Interviewer: The target is a polymerase nucleotidyl transferase domain-containing protein from unclassified Deltaproteobacteria.

Target sequence: MAPTKIRKIVEKFKVGLRKAGFPPVRVYLFGSHARNEARRDSDIDICLVSREFKRHKERYRSEAVYIAFRTDPSIQLVLADPEEFKSNRLSPLFSRIRKEAIAA

Starting nanobody, numbered sequentially: QVQLQESGGGLVQAGGSLRLSCAASGSVSDPDVLGWYRQAPGKEREFVAGIRNKDITSYADSVKGRFTISRDNDTVYLQMNSLKPEDTAVYYCAAMRPEGETPYLTEVYWGQGTQVTVSS

Folding the sequences together gives this model.
């Protein structure tokens, strides 16, 4: 279970995405916070999944990074379209995310 | 590997101005976002201003109209006018960019901080 502080940060980030006009995204917490192994200085690893990331991923990444930056600087982002998210071919990263991620 | 170097801090009287700058060097090139956070004694580090690309800016409500962020290549500036004692803090430069060969990740780099002290 993620601490209350982390949940508040993730919610603030999701609000920021909506205010910026982001398309609907699935939001997953992964990494040490999802494994309950986080330390005080651990990154907040967030994966965003949307069909819209197929066409304009770099624009959406740039916007999301900016929103993350002003929300909490510990946020690190991974953006994927649904096919990338389910694929075992692209990298071990997505296999790890799928195994440990908590829907947020 | 990545170095951010702040400069321009110092002591100034209330109502005065300072201009902070931050140069990125090493492996940080063309960061997606550059900006400033600050931390006063006994308080949490707080967002001050950020710039995406060269022209998309955001400011904390407490500094709007008084502070201006700008960027020239890999150098970011914070012009601070009409300074108040409550602006006293260590100011940190920050940069975010995609990490190396993994285009799906971002990484945040921090400077070491520069002290700004505003006397009344």
């Amino acid at each position: 279970m993620a601490p209350t502080k982390i949940r508040k940060i993730v919610e603030k980030f999701k609000v920021g995405l909506r205010k910026a006009g982001f398309p609907p995204v699935r939001v997953y917490l992964f990494g040490s916070h999802a494994r309950n192994e986080a330390r005080r200085d651990s990154d907040i690893d967030i994966c965003l999944v949307s069909r819209e990331f197929k066409r304009h991923k770099e624009r959406y990444r740039s916007e999301a990074v900016y929103i993350a930056f002003r929300t909490d600087p510990s946020i690190q982002l991974v953006l994927a379209d649904p096919e990338e998210f389910k694929s075992n071919r692209l990298s071990p990263l997505f296999s790890r995310i799928r195994k440990e991620a908590i829907a947020a | 590997q990545v170095q951010l170097q702040e400069s321009g801090g110092g002591l100034v009287q209330a109502g005065g101005s300072l201009r902070l700058s931050c140069a990125a060097s090493g492996s940080v090139s063309d960061p997606d976002v550059l900006g400033w956070y600050r931390q006063a004694p006994g308080k949490e580090r707080e967002f001050v201003a950020g710039i995406r690309n060269k022209d998309i800016t955001s400011y904390a409500d407490s500094v709007k109209g008084r502070f201006t962020i700008s960027r020239d290549n890999d150098t970011v500036y914070l012009q601070m006018n009409s300074l108040k004692p409550e602006d006293t803090a260590v100011y940190y430069c920050a940069a975010m960019r995609p990490e190396g060969e993994t285009p799906y990740l971002t990484e945040v780099y921090w400077g070491q901080g520069t002290q700004v002290t505003v006397s009344s």

Designer: Every structure and binding outcome here is a computer prediction, not a measurement.

Interviewer: If we make Y104W+T106I in the nanobody's CDR3, do we lose affinity?

Designer: The starting design has no reliable pose, so neither old residue has known contacts. Predicted affinity is kept. A larger aromatic and a more hydrophobic neighbor leave the pose unresolved, and we keep the start as the current lead.

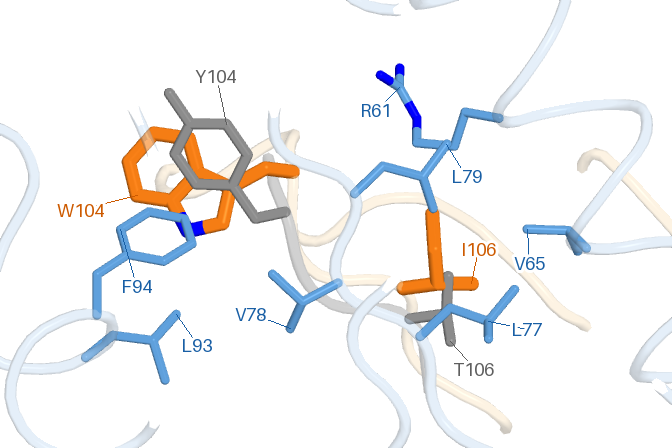
Y104W+T106I near target L77, V78 and F94, with old side chains gray, new ones orange and target residues blue. Here and below, any dashes link polar atoms that lie close in one sampled model; the description keeps to bonds found in a majority of the models.

Interviewer: Would G35H+R52D, in CDR1 and CDR2, make a stronger or a weaker candidate?

Designer: Neither old residue can be placed against the target. Weaker, the prediction suggests. This adds bulk and reverses a charge, but with the pose still uncertain, contacts can't explain the drop.

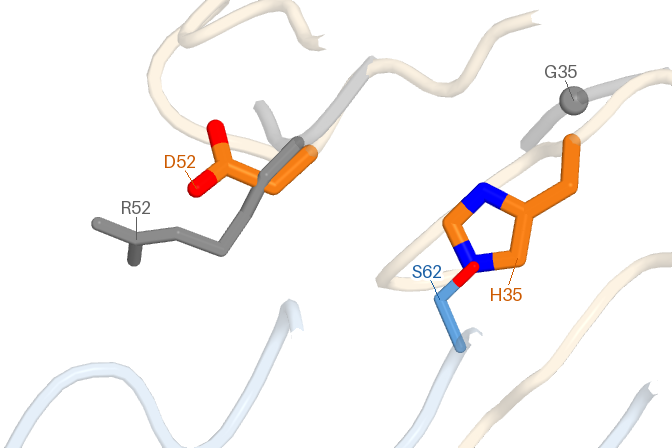
G35H+R52D near target S62, with the old binder laid onto the new pose.

Interviewer: Would V33H+Y104F outcompete the current lead for the target?

Designer: The old CDR1 valine and CDR3 tyrosine have no dependable contacts. No, it is predicted to lose. One site becomes more polar and the other sheds a hydroxyl, but no convincing pose shows which matters.

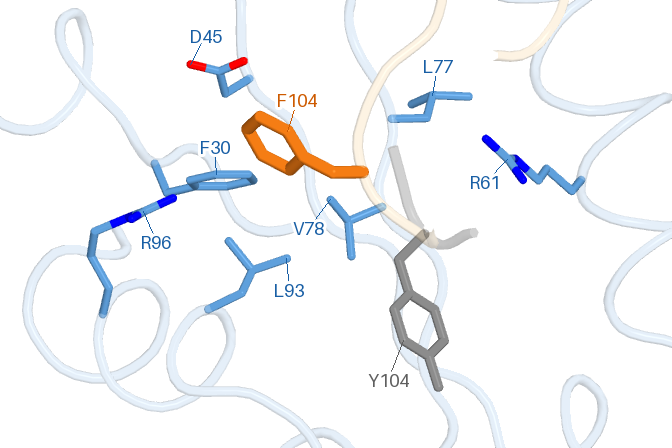
Y104F near target L77, V78 and L93.

Interviewer: Would swapping the current lead for Y104W+T106S improve our hit?

Designer: Again, the original residues have no established partners. It's a lateral change in the predictions, with the pose still unsettled. Tryptophan at 104 has now made no clear difference alongside either isoleucine or serine.

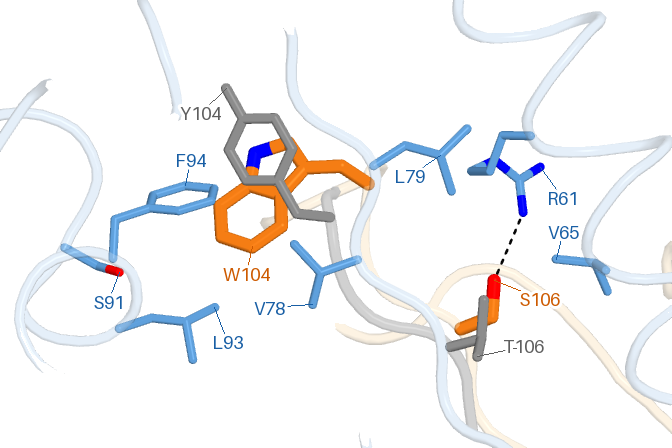
Y104W+T106S near target V78, L79 and F94.

Interviewer: S58A+V108R, in CDR2 and CDR3: good idea or bad idea for binding?

Designer: Neither the serine nor the valine has a trustworthy placement. Good idea: predicted affinity rises sharply, and this becomes the current lead. A defined pose appears, with the binder's A58 backbone hydrogen-bonding to target Y66. Binder R108 lies against target F69 and P73 and hydrogen-bonds to the backbone of D72, P73 and I75. Arginine's reach and multiple donors plausibly suit those exposed carbonyls, though the two mutations share the credit.

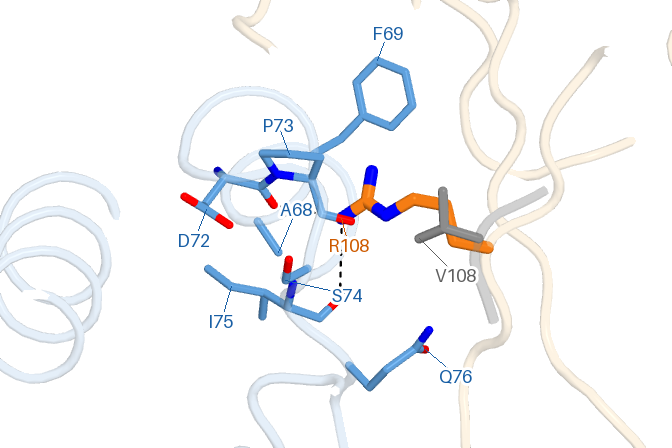
V108R beside target F69, D72, P73 and I75.

Interviewer: If we make A58V+R108T, do we lose affinity?

Designer: Those residues make the bonds to target Y66 and the backbone around P73. Yes, predicted affinity falls steeply, and the pose becomes unreliable. Threonine is probably too short to replace arginine's bonds, and valine may also crowd position 58.

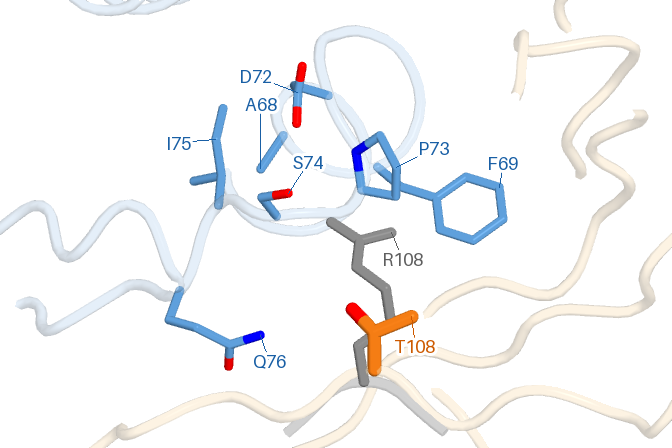
R108T near target D72, P73 and I75.

Interviewer: Would L34T+Y104N be stronger or weaker?

Designer: In CDR1, L34 only grazes target F69. Binder Y104 hydrogen-bonds to target E84 and rests against it and F94. Stronger, by prediction, so we carry both forward. N104 keeps the E84 bond and F94 contact, and bonds to the target's L79 backbone through both its own backbone and its side chain. The small amide may let CDR3 settle against that strand, though T34, still grazing F69, could contribute. Elsewhere, binder D32 gains packing on target S62 and V65, while binder R108 slips off F69.

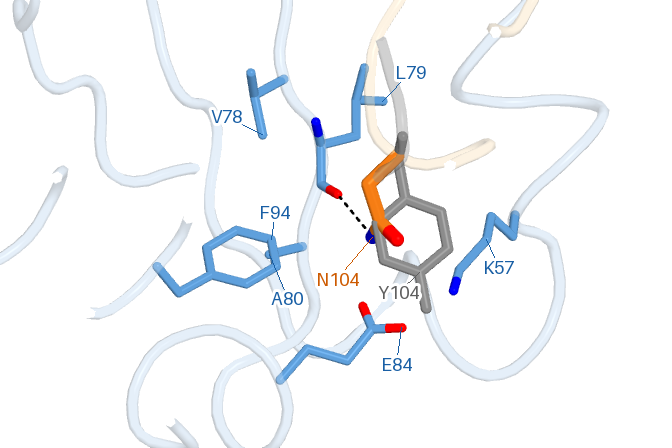
Y104N beside target L79, E84 and F94.

Interviewer: Would E99D+L105R, both in CDR3, outcompete the current lead?

Designer: E99 has no consistent partner, and L105 sits against target V78 and L93. Yes, it is predicted to win, and becomes the current lead. D99 also lacks a consistent partner, while R105 keeps V78, presumably through its hydrocarbon stem, and loses L93. These contacts don't explain the gain.

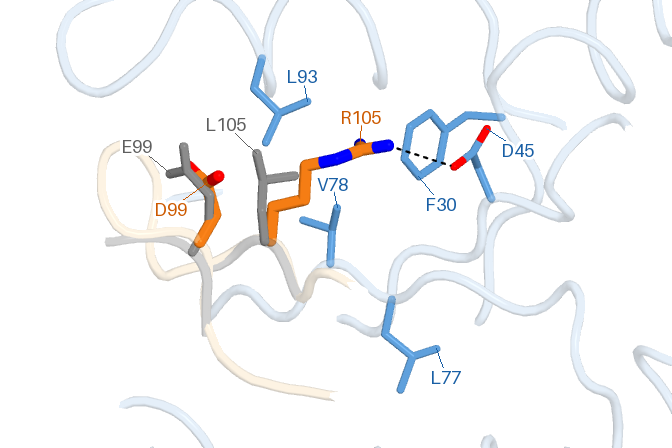
E99D+L105R, with target V78 and L93 among the residues drawn.

Interviewer: Would swapping in V33L+T57L improve our hit?

Designer: Binder V33 nestles against V65, Y66 and F69 on a target helix, and the backbone of T57, in CDR2, bonds to Y66. No, it's a large predicted setback. L57 keeps that bond, but L33 loses target V65, as does binder D32. The longer side chain at 33 may fit the helix poorly, although L57 could also be responsible.

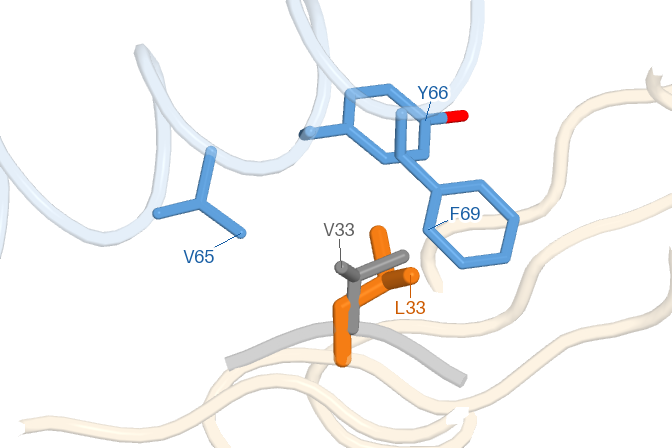
V33L against target V65, Y66 and F69.

Interviewer: V33H+R108S: good idea or bad idea?

Designer: V33 covers that same hydrophobic patch, and R108 touches target P73 and bonds to the P73 and I75 backbone. Bad idea: predicted binding drops heavily, and no dependable pose remains. A polar ring on the patch and a short serine facing the carbonyls probably disturb two anchors at once.

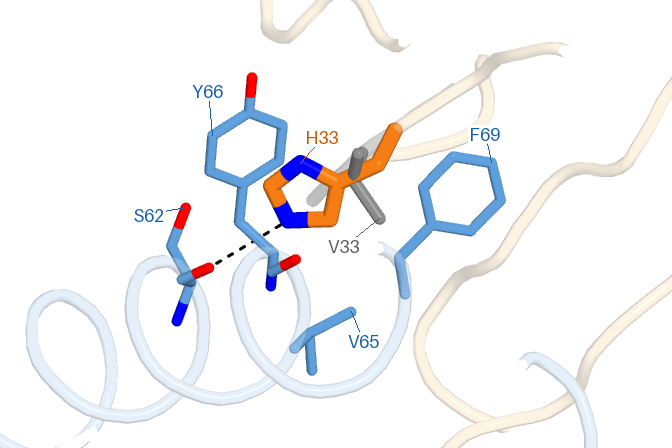
V33H near target V65, Y66 and F69.

Interviewer: If we make D32E+G35V in CDR1, do we lose affinity?

Designer: Binder D32 forms a salt bridge with target R61 and lies against S62 and V65, while G35 just brushes F69. Yes, predicted affinity falls. E32 keeps the bridge and hydrogen-bonds to S62, but approaches the like charge of target E58. V35 contacts F69, while the binder's framework Y37 and F47 lose it, and binder E44 loses its bridge to target K5. Repulsion and displaced framework packing may outweigh the gains, which include a bridge from binder R105 to target D43.

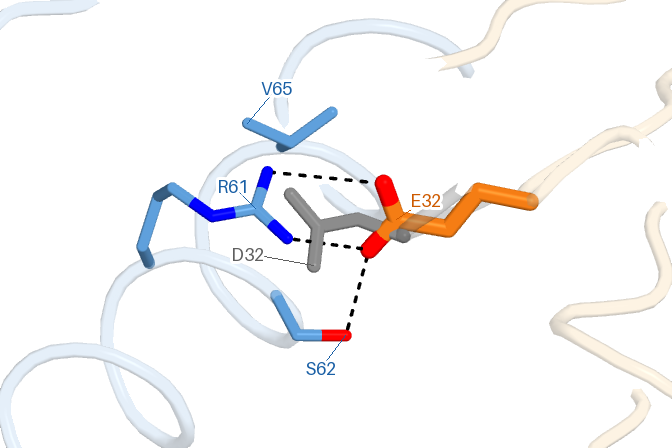
D32E beside target R61, S62 and V65.

Interviewer: Would A94L+R108F be stronger or weaker?

Designer: A94, at the base of CDR3, touches target F69, and R108 holds the backbone at P73 and I75. Much weaker, according to the model. L94 still touches F69, and F108 rests on target I75 and Q76. Phenylalanine cannot donate arginine's hydrogen bonds, so bulk seems a poor substitute, though leucine may add crowding.

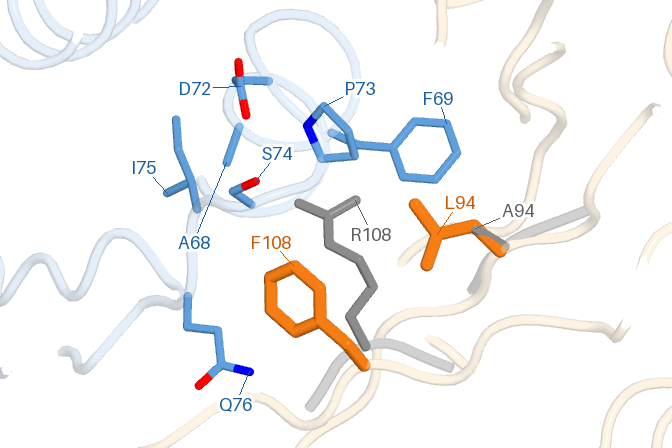
A94L+R108F near target F69, I75 and Q76.

Interviewer: Would V33H+R108A outcompete the current lead?

Designer: The valine packs against target V65, Y66 and F69, and the arginine bonds to the backbone at P73 and I75. No, it is predicted to lose badly, with no credible pose. Alanine's side chain offers no donors, but because histidine comes with it, as it did with serine, the two effects can't be separated.

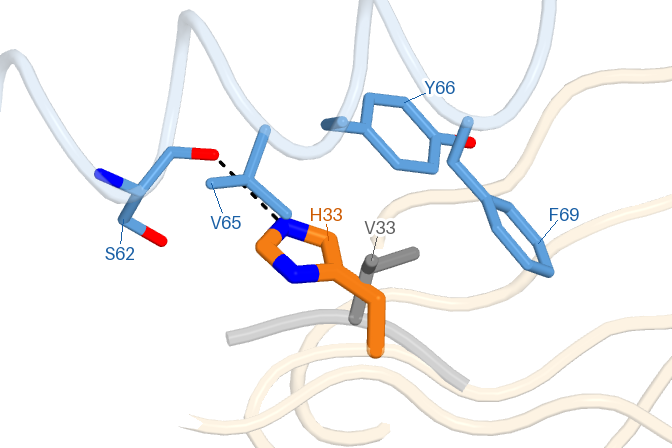
V33H near target S62, V65, Y66 and F69.

Interviewer: Would swapping in I51L+R52K, in CDR2, improve our hit?

Designer: I51 skims target Y66. Binder R52 packs against target S62, E63 and Y66, with a hydrogen bond to S62 and a salt bridge to E63. No, the predicted change is lateral, so the current lead stays. L51 has no lasting contact, and K52 keeps only the Y66 packing. Arginine's polar contacts here therefore seem dispensable, at least when lysine preserves the charge.

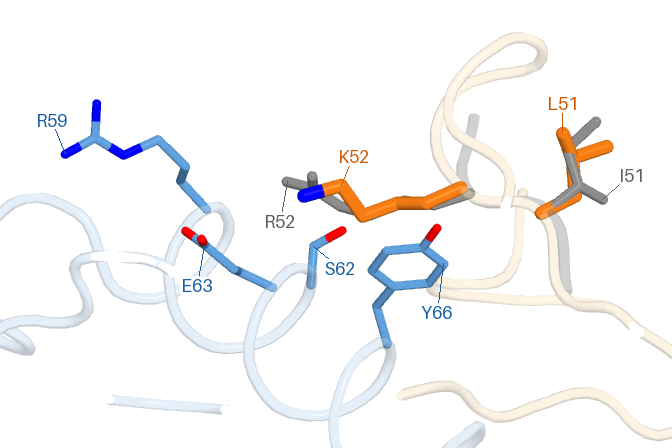
I51L+R52K near target S62, E63 and Y66.

Interviewer: V33Y+R52Y: good idea or bad idea?

Designer: Both face the target helix, V33 at V65, Y66 and F69, and R52 at S62, E63 and Y66. Bad idea: modelled binding drops a long way. Y33 keeps valine's partners, and Y52 loses only E63. However, the backbones of binder T57 and A58 lose their bonds to Y66, and binder D32 leaves V65. Two large rings may prop the loops away from the helix. New links from binder T106 to target Q76 and binder R108 to target D43 apparently don't compensate.

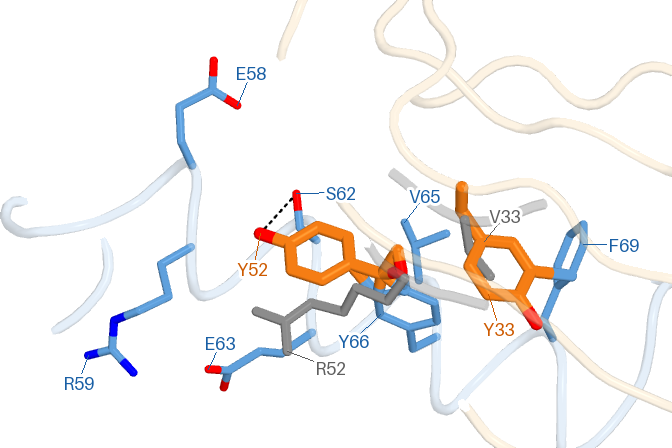
V33Y+R52Y against target S62, V65, Y66 and F69.

Interviewer: If we make D32M+T106R, do we lose affinity?

Designer: D32 bridges to target R61 and touches S62 and V65. Binder T106 packs on R61 and V65, and bonds to the target's L77 backbone through both backbone and hydroxyl. Yes, predicted affinity falls substantially, and the pose shifts. M32 has no stable partner, binder R106 and R108 bridge to target D43, and binder N104 loses its bonds to L79 and E84. Removing an acid and adding a base near target R61 may unseat CDR3 from the strand.

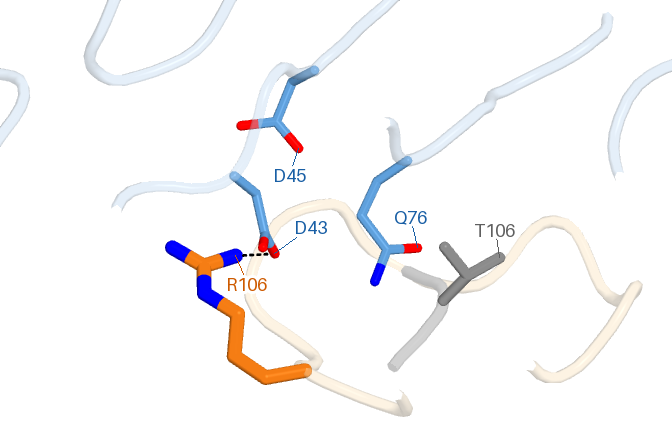
T106R near target D43, D45 and Q76, with the old binder laid onto the new pose.

Interviewer: Which design comes out best?

Designer: The one carrying L34T+S58A+E99D+Y104N+L105R+V108R. It has a confidently modelled interface and is predicted to bind far better than the start.

Final sequence: QVQLQESGGGLVQAGGSLRLSCAASGSVSDPDVTGWYRQAPGKEREFVAGIRNKDITAYADSVKGRFTISRDNDTVYLQMNSLKPEDTAVYYCAAMRPDGETPNRTERYWGQGTQVTVSS

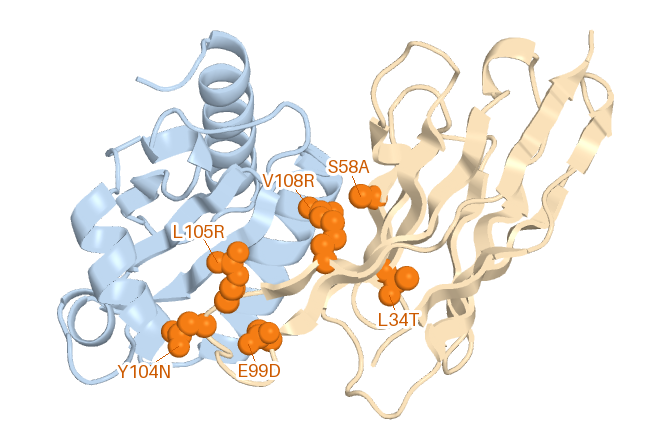
The final complex, with the target pale blue, the binder pale orange and side chains that differ from the start as orange spheres.

Interviewer: What does this target want from a binder?

Designer: The predictions favor a close fit to its helix and hydrogen bonds to the nearby backbone, though paired mutations make each position's role an inference.

On the helix, they favor a compact hydrophobic residue at binder 33 against target V65, Y66 and F69, and a short acid at 32 facing R61. Small residues at binder 35 and 94 appear to leave room for framework Y37 and F47 to pack on F69. The backbone of binder 56 to 58 bonds to target Y66, and position 52 accepts arginine or lysine.

In CDR3, they favor arginine at 108 for the target backbone at P73 and I75, asparagine at 104 for L79 and E84, and a small residue such as threonine at 106 to pair with L77.

They argue against replacing binder R108 with short or aromatic residues, adding bulk against the helix, and trading backbone hydrogen bonds for new salt bridges to target D43.